Scientist: The target is a peptidase C39-like domain-containing protein from Streptosporangiaceae: MFRLAVALALAAATWIASSAPADAATSYKLNFTQQSQQYSNWCWAATGNSVAAYYGYSYSQNQFCNLAFNRGVNTSCPNNQATLGNDQTAFRQIGINPGVYVYDYLTYAAIVREIDAERPIMARIQWTSGGGHMEVIYGYDKTSSYVYWGNPWPSSTRYNWSTYSYYVSNSSFFWTHSLDYIGA

The starting binder is a nanobody: QVQLVESGGGLVQAGGSLRLSCAASGNTFSAALVGWYRQTPGSQRELVATIIWYRNGPAGNTNYVDSVKGRFTISGDNAKNTVYLQMSSLKPEDTAVYYCNLQGPTASAFSYYSYWGQGTQVTVSS

Structure prediction before any mutation:
């Protein structure tokens, strides 16, 4: 009877401490669903609302757009472009930590950090032909330094991957701005 | 506002070399598309070379028009906030006014800024 209490103490102390930081995963992808944008200028709304949905919120892109501009939530939101700062306003209104607006691409280590913490990253890219776009980084694979991202454009492939160096810059686009620490 | 100042133009014999500089002032962008264009009288400006430029990182992708590949090299120097065009094996047909262009991102998803320098004359004598 009295020796059963000793076995309980041993089981609790030793094993939980060693369970698996399993080692910084070699690869990881979030269970992330990228929405297709409903209007031509809403890459920001589709990506931001996909992140909100990842955190368990159920807004339409129109509602997300209105939250981003402090409009009545069920009014008709204009088909206008917006910034990662407007996404932050929507996140704040929803109750998601709006993260940090970084005026740069992120390091690969920062991508790994965010994904391991269960946080999607928002990215703004600029086209070398002019204009820009917004996407969500949702995974990595260290074996070939891959990143995985969702593209909200309706006729484009939804889920993509490349090397990190390609995503930072290539002949078609370059990565200019980021939100990290969303939901932290 | 971003201001671009080109320098390094001049007169050079065919087969010679010049290095053009584009110094940016007032630039707060961490990333930009920077290009060299050239124009002869009566023609539109034509692209020569581009570089994706990160203020705090390694230079990004470069691109060249076919007529200058292997002879011209675009590069950046972050410490000097300057983009260069190294021109070698110059030909009389390279004679033009050379312009620097900087396309920087706006805060918006779609829009971007575009800034031009005043141009620098390159004359290649035969």
């Amino acid at each position: 009877m009295f020796r059963l209490a000793v076995a309980l103490a041993l089981a609790a102390a030793t094993w939980i401490a060693s369970s698996a930081p399993a080692d910084a995963a070699t690869s990881y992808k979030l269970n992330f669903t990228q929405q297709s944008q409903q209007y031509s200028n809403w890459c920001w709304a589709a990506t931001g609302n996909s992140v909100a949905a990842y955190y368990g919120y159920s807004y339409s892109q129109n509602q997300f757009c209105n939250l981003a501009f402090n409009r009545g939530v069920n009014t008709s939101c204009p088909n206008n472009q917006a910034t990662l700062g407007n996404d932050q306003t929507a996140f704040r209104q929803i109750g998601i930590n709006p993260g940090v607006y970084v005026y740069d691409y992120l390091t690969y280590a920062a991508i790994v950090r965010e994904i391991d913490a269960e946080r999607p990253i928002m990215a703004r890219i600029q086209w070398t032909s002019g204009g820009g776009h917004m996407e969500v980084i949702y995974g990595y694979d260290k074996t070939s330094s891959y990143v995985y991202w969702g593209n909200p454009w309706p006729s484009s492939t939804r889920y993509n991957w490349s090397t990190y160096s390609y995503y930072v810059s290539n002949s078609s686009f370059f990565w200019t701005h980021s939100l990290d620490y969303i939901g932290a | 506002q971003v201001q671009l100042v080109e320098s390094g133009g001049g007169l050079v014999q065919a087969g010679g070399s010049l290095r053009l500089s584009c110094a940016a002032s007032g630039n707060t962008f961490s990333a930009a598309l920077v290009g060299w264009y050239r124009q002869t009288p009566g023609s539109q400006r034509e692209l020569v070379a581009t570089i994706i430029w990160y203020r705090n990182g390694p230079a990004g992708n470069t691109n060249y028009v076919d007529s200058v590949k292997g002879r011209f090299t675009i590069s950046g120097d972050n410490a000097k906030n300057t983009v260069y065009l190294q021109m070698s094996s110059l030909k009389p047909e390279d004679t033009a006014v050379y312009y620097c262009n900087l396309q920087g991102p706006t805060a918006s998803a779609f829009s971007y800024y575009s800034y031009w320098g005043q141009g620098t004359q390159v004359t290649v004598s035969s």

Where does it sit?

Colleague: Its CDR1 and CDR2 lie by the target's Tyr103, Tyr105 and Phe174, while CDR3 reaches from Thr176 and His177 to Gln81, Arg124 and Gly131. Numbering is sequential along each chain. All structures and binding effects here are computed, not measured. Each mutant is compared with the parent, the best design so far.

Scientist: Does Leu33Thr + Pro58Leu bind better or worse than the starting design?

Colleague: Far worse, by prediction, with no reliable pose. Leu33 in CDR1 packs against target Thr128 and Phe174, whereas Pro58 in CDR2 only grazes target Tyr105. Smaller, polar threonine may cover that patch poorly, though losing proline could also loosen CDR2.

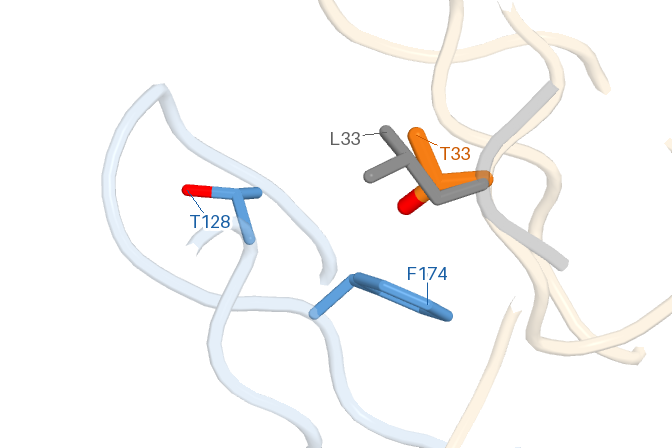
Leu33Thr beside target Thr128 and Phe174, with the old side chain gray, the new one orange and target residues blue. Only one of the repeated predictions is pictured each time, with dashes for its possible hydrogen bonds; a bond that most other predictions lack is treated as absent in the text.

Scientist: Before I order Gln103Leu + Ala109Gly, does it hurt binding?

Colleague: No, it is predicted to help, and becomes the parent. In CDR3, Leu103 packs against target Gln126, replacing a backbone hydrogen bond. Ala109's backbone bonds to target Ala82, Gly132 and His133 give way to one from Gly109 to Arg124. The pose shifts, and binder residues 107 and 108 gain backbone bonds to target His177 and Tyr101. Glycine's flexibility may allow this, but the replacements share the credit.

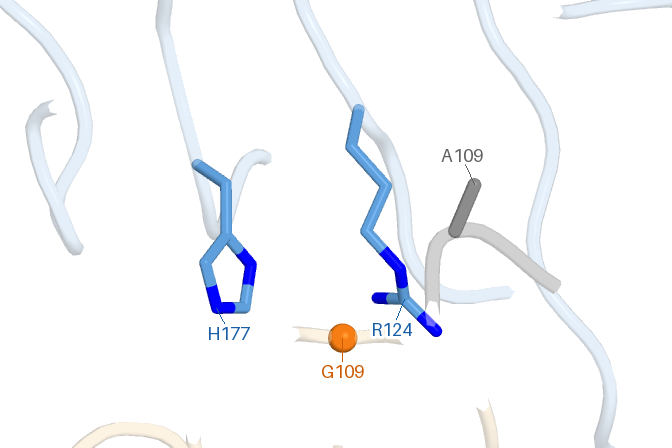
Ala109Gly with target Arg124 and His177.

Scientist: Consider Leu33Ile + Ala59Gly. Does it raise, lower or preserve binding?

Colleague: It lowers predicted binding sharply, leaving no convincing pose. Isoleucine is still hydrophobic, but branches nearer the backbone and may fit target Thr128 and Phe174 badly. Ala59 hardly touches target Ser169, though glycine could make CDR2 floppier.

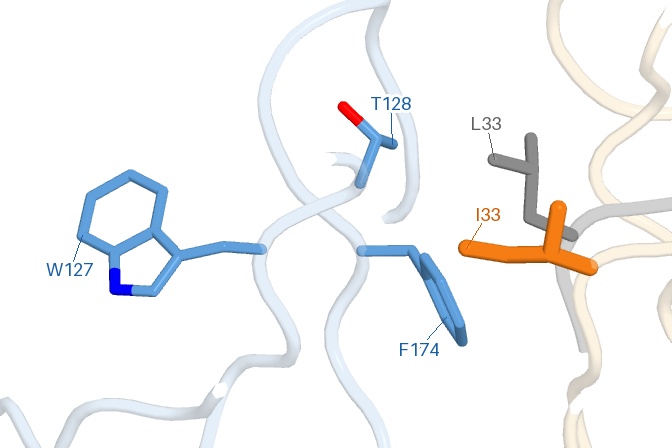
Leu33Ile with target Trp127, Thr128 and Phe174.

Scientist: Is Ala31Val + Phe110Ala better or worse than the parent?

Colleague: Much worse in the prediction, and its placement is uncertain. Ala31 in CDR1 rests on target Thr176, and Phe110 in CDR3 covers target Gln81, Ala82 and Thr83. One replacement adds bulk and the other removes a ring; their effects can't be separated here.

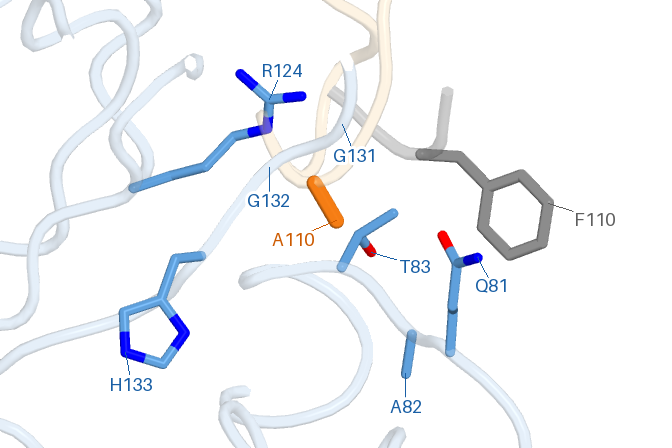
Phe110Ala with target Gln81, Ala82, Thr83 and nearby residues.

Scientist: Would Ile52Leu + Ser108Leu hurt?

Colleague: Yes, modelled binding suffers badly. Leu52 in CDR2 keeps target Ser169 and Phe174 and adds Tyr105. Leu108, however, loses the backbone bond to target Tyr101 and merely brushes Thr83, while neighbouring Ala107 loses its bond to target His177. That suggests a dislodged CDR3.

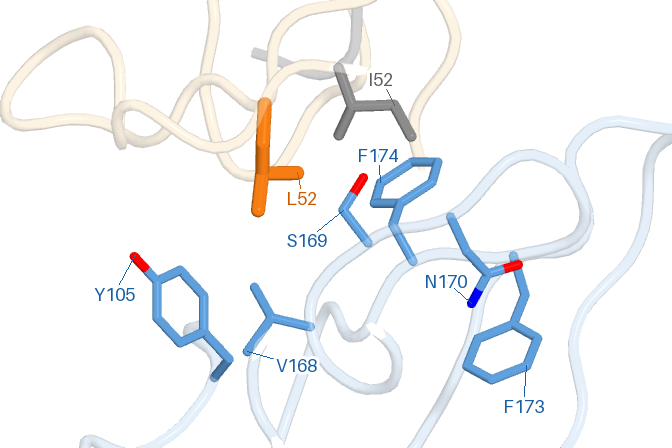
Ile52Leu with target Tyr105, Ser169, Phe174 and their neighbours.

Scientist: What does Ser108Asp + Ser111Thr do to binding?

Colleague: It is expected to preserve it, so the parent stays. Asp108 keeps the bond to target Tyr101, which uses the binder's backbone and needn't depend on serine. Thr111, like serine, scarcely reaches target Arg124.

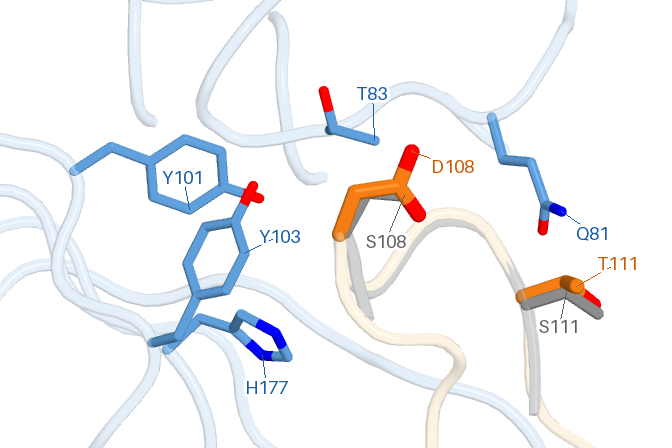
Ser108Asp + Ser111Thr with target Gln81, Thr83, Tyr101, Tyr103 and His177.

Scientist: I'm weighing Tyr54Arg + Pro105Tyr. Better or worse?

Colleague: Predicted binding drops steeply, without a dependable pose. The parent's Tyr54 in CDR2 packs against target Tyr105 and hydrogen-bonds to the backbone of Val168 and Trp175. Its Pro105 in CDR3 sits on target Thr176 and His177. Arginine's charge may be unwelcome, or tyrosine too large for proline's place.

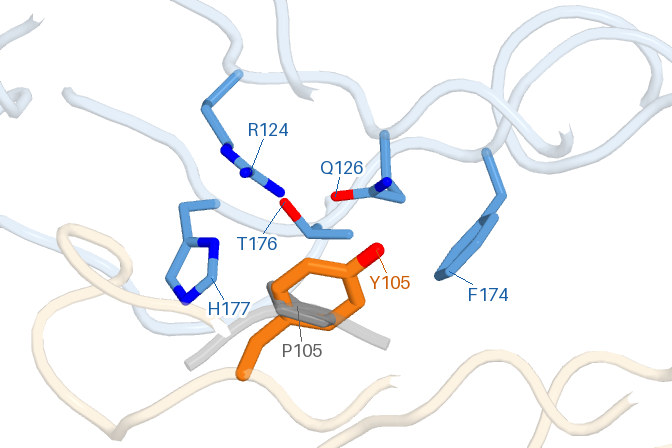
Pro105Tyr with target Arg124, Gln126, Phe174, Thr176 and His177.

Scientist: Does Ala31Val + Ile52Leu harm binding?

Colleague: No, predicted binding improves, making this the parent. Val31 moves from target Thr176 to Asp104 and Phe174, and Leu52 trades target Ser169 for Tyr105 while keeping Phe174. Binder Tyr54 exchanges its bonds to the target backbone for one to Asp104. Fuller hydrophobic cover of the target's rings plausibly helps. Both replacements appeared in poor mutants earlier, so their partners evidently matter.

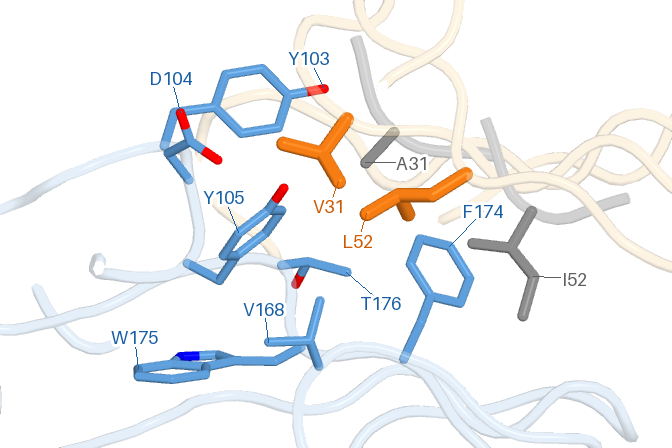
Ala31Val + Ile52Leu with target Asp104, Tyr105, Phe174 and surrounding residues.

Scientist: Consider Ala59Met + Ser111Tyr. Is binding raised, lowered or preserved?

Colleague: Greatly lowered, in the prediction, and no pose is trustworthy. Ala59 has no lasting target contact and Ser111 only skims target Arg124, so existing contacts don't explain it. Either larger side chain might crowd its loop.

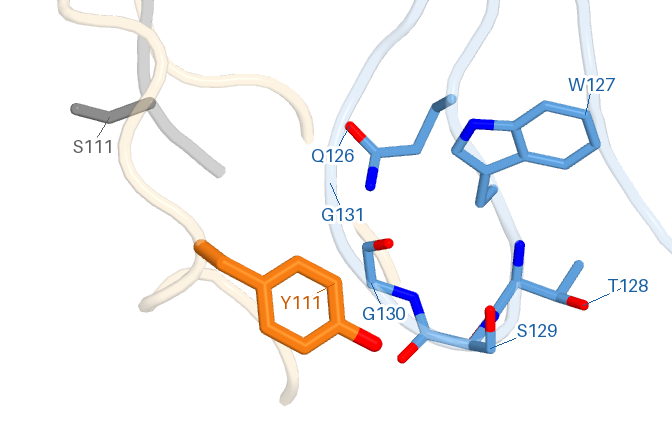
Ser111Tyr with the target stretch from Gln126 to Gly131.

Scientist: Does Phe29Leu + Ser108Pro bind better or worse?

Colleague: Far worse, as modelled. In CDR1, Leu29 loses a marginal contact with target Tyr103. Pro108 keeps the bond to target Tyr101 and even packs against it, but nearby Thr106 loses a backbone bond to target His177, and Ala107 leaves target Tyr103. Proline may distort CDR3, or Phe29 may be needed to support CDR1.

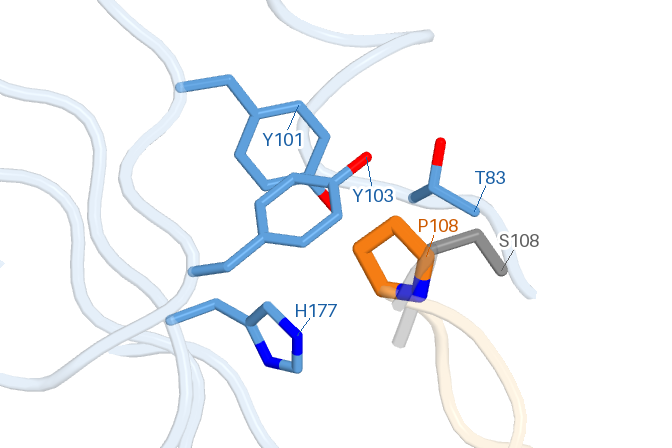
Ser108Pro with target Thr83, Tyr101, Tyr103 and His177.

Scientist: Before I list Tyr54Asn + Ala107Leu, does it hurt?

Colleague: No, it is expected to help, and is carried forward as the parent. Asn54 keeps the hydrogen bond to target Tyr105 but gives up the ring's packing and the bond to Asp104. Binder Val31 gains target Tyr105 and Thr176, perhaps using the freed space. Leu107 keeps alanine's contacts with target Tyr103 and His177, and may cover the tyrosine more fully. Either replacement could drive the gain.

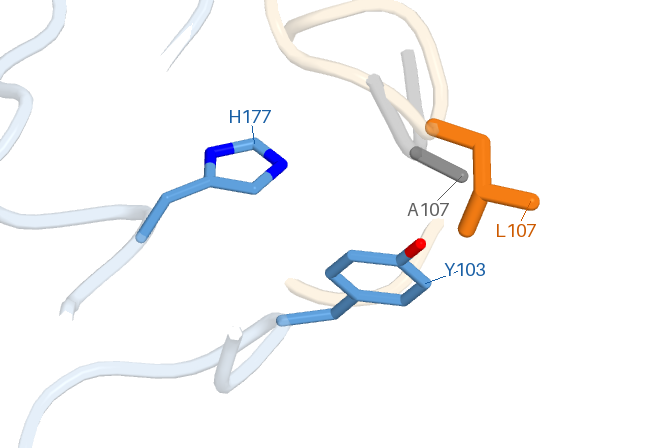
Ala107Leu with target Tyr103 and His177.

Scientist: On this parent, what does Ser108Asp + Ser111Thr do?

Colleague: It again preserves predicted binding, and isn't kept. The backbone bond to target Tyr101 and the faint contact with Arg124 are unchanged.

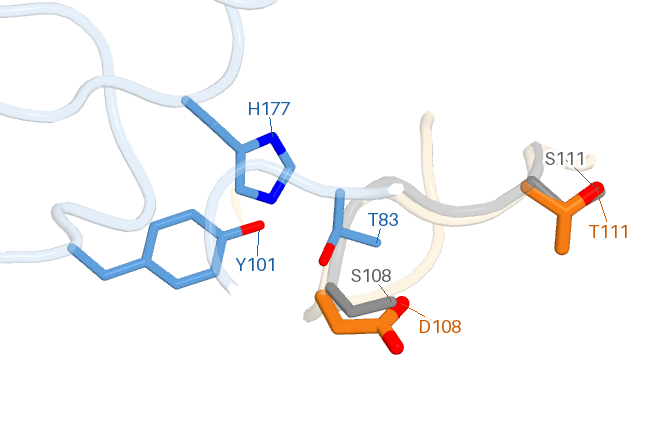
Ser108Asp + Ser111Thr with target Thr83, Tyr101 and His177.

Scientist: Is Leu33Trp + Tyr112Asn better or worse?

Colleague: Computed binding falls a long way. Trp33 keeps target Phe174 and adds Thr128, but binder Val31 loses target Tyr105. In CDR3, Asn112 retains target Gln126 while losing Gly130 and Gly131. Glycines expose flat backbone that suits an aromatic ring, so removing tyrosine may be costly; tryptophan may also be too bulky.

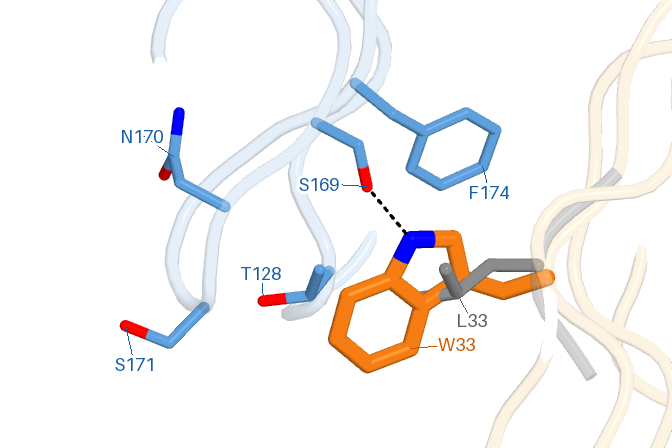
Leu33Trp with target Thr128, Ser169, Asn170, Ser171 and Phe174.

Scientist: Would Arg55Lys + Ser108Asp damage binding?

Colleague: No, the prediction is essentially neutral, and the parent stands. Lys55 in CDR2 forms a salt bridge with target Asp104, where arginine had no stable contact, and Asp108 still bonds to target Tyr101. The charge pair may barely repay the cost of shedding water.

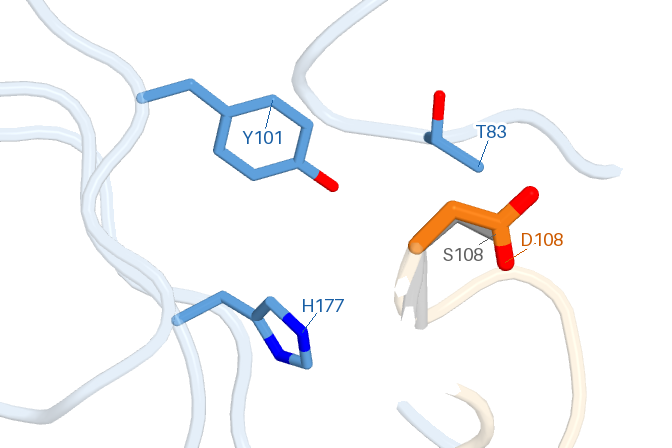
Ser108Asp with target Thr83, Tyr101 and His177.

Scientist: Consider Thr28Ile + Phe110Ala. Does it raise, lower or preserve binding?

Colleague: It preserves it, by prediction, and isn't adopted. Position 28 in CDR1 makes no persistent contact either way. Ala110 only brushes target Gln81 and Thr83, where phenylalanine packed. The ring seems dispensable in this parent, so its loss alone may not explain the earlier collapse.

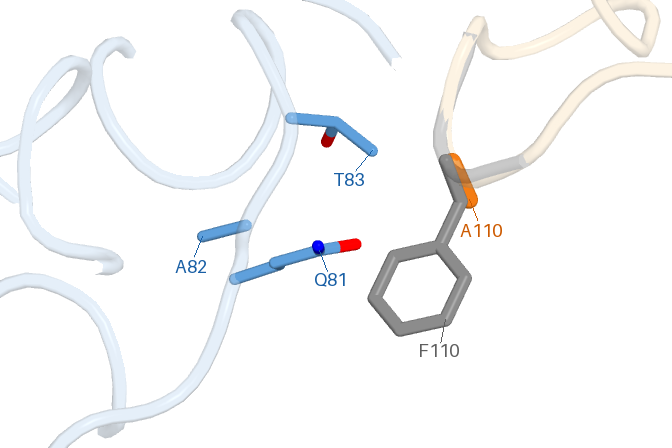
Phe110Ala with target Gln81, Ala82 and Thr83.

Scientist: Which design is best overall?

Colleague: The one carrying Ala31Val + Ile52Leu + Tyr54Asn + Gln103Leu + Ala107Leu + Ala109Gly. It has a confidently modelled interface and is predicted to bind far better than the start: QVQLVESGGGLVQAGGSLRLSCAASGNTFSVALVGWYRQTPGSQRELVATILWNRNGPAGNTNYVDSVKGRFTISGDNAKNTVYLQMSSLKPEDTAVYYCNLLGPTLSGFSYYSYWGQGTQVTVSS

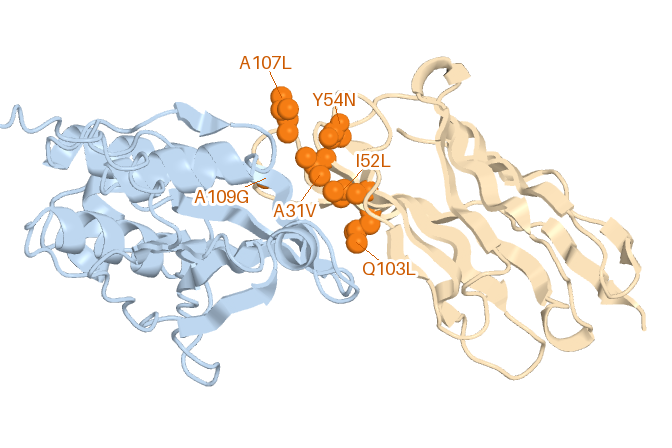
The final complex, with the target pale blue, the binder pale orange and side chains that differ from the start as orange spheres.

Scientist: So what does this target want from a binder?

Colleague: The predictions favor medium-sized aliphatic side chains around its aromatic residues: binder Val31, Leu33, Leu52 and Leu103 around target Phe174, and Leu107 against target Tyr103. Small, polar Asn54 suffices to hydrogen-bond target Tyr105. They also favor a CDR3 whose backbone at 107 to 109 bonds to target His177, Tyr101 and Arg124, with serine or aspartate at 108 and glycine at 109. Binder Pro105 over target Thr176 and His177, and Tyr112 over target Gly130 and Gly131, look worth keeping.

They argue against replacing the binder's Leu33, or putting leucine or proline at 108, arginine at 54 or tyrosine at 111. Every replacement came paired with another, so these preferences remain inferences.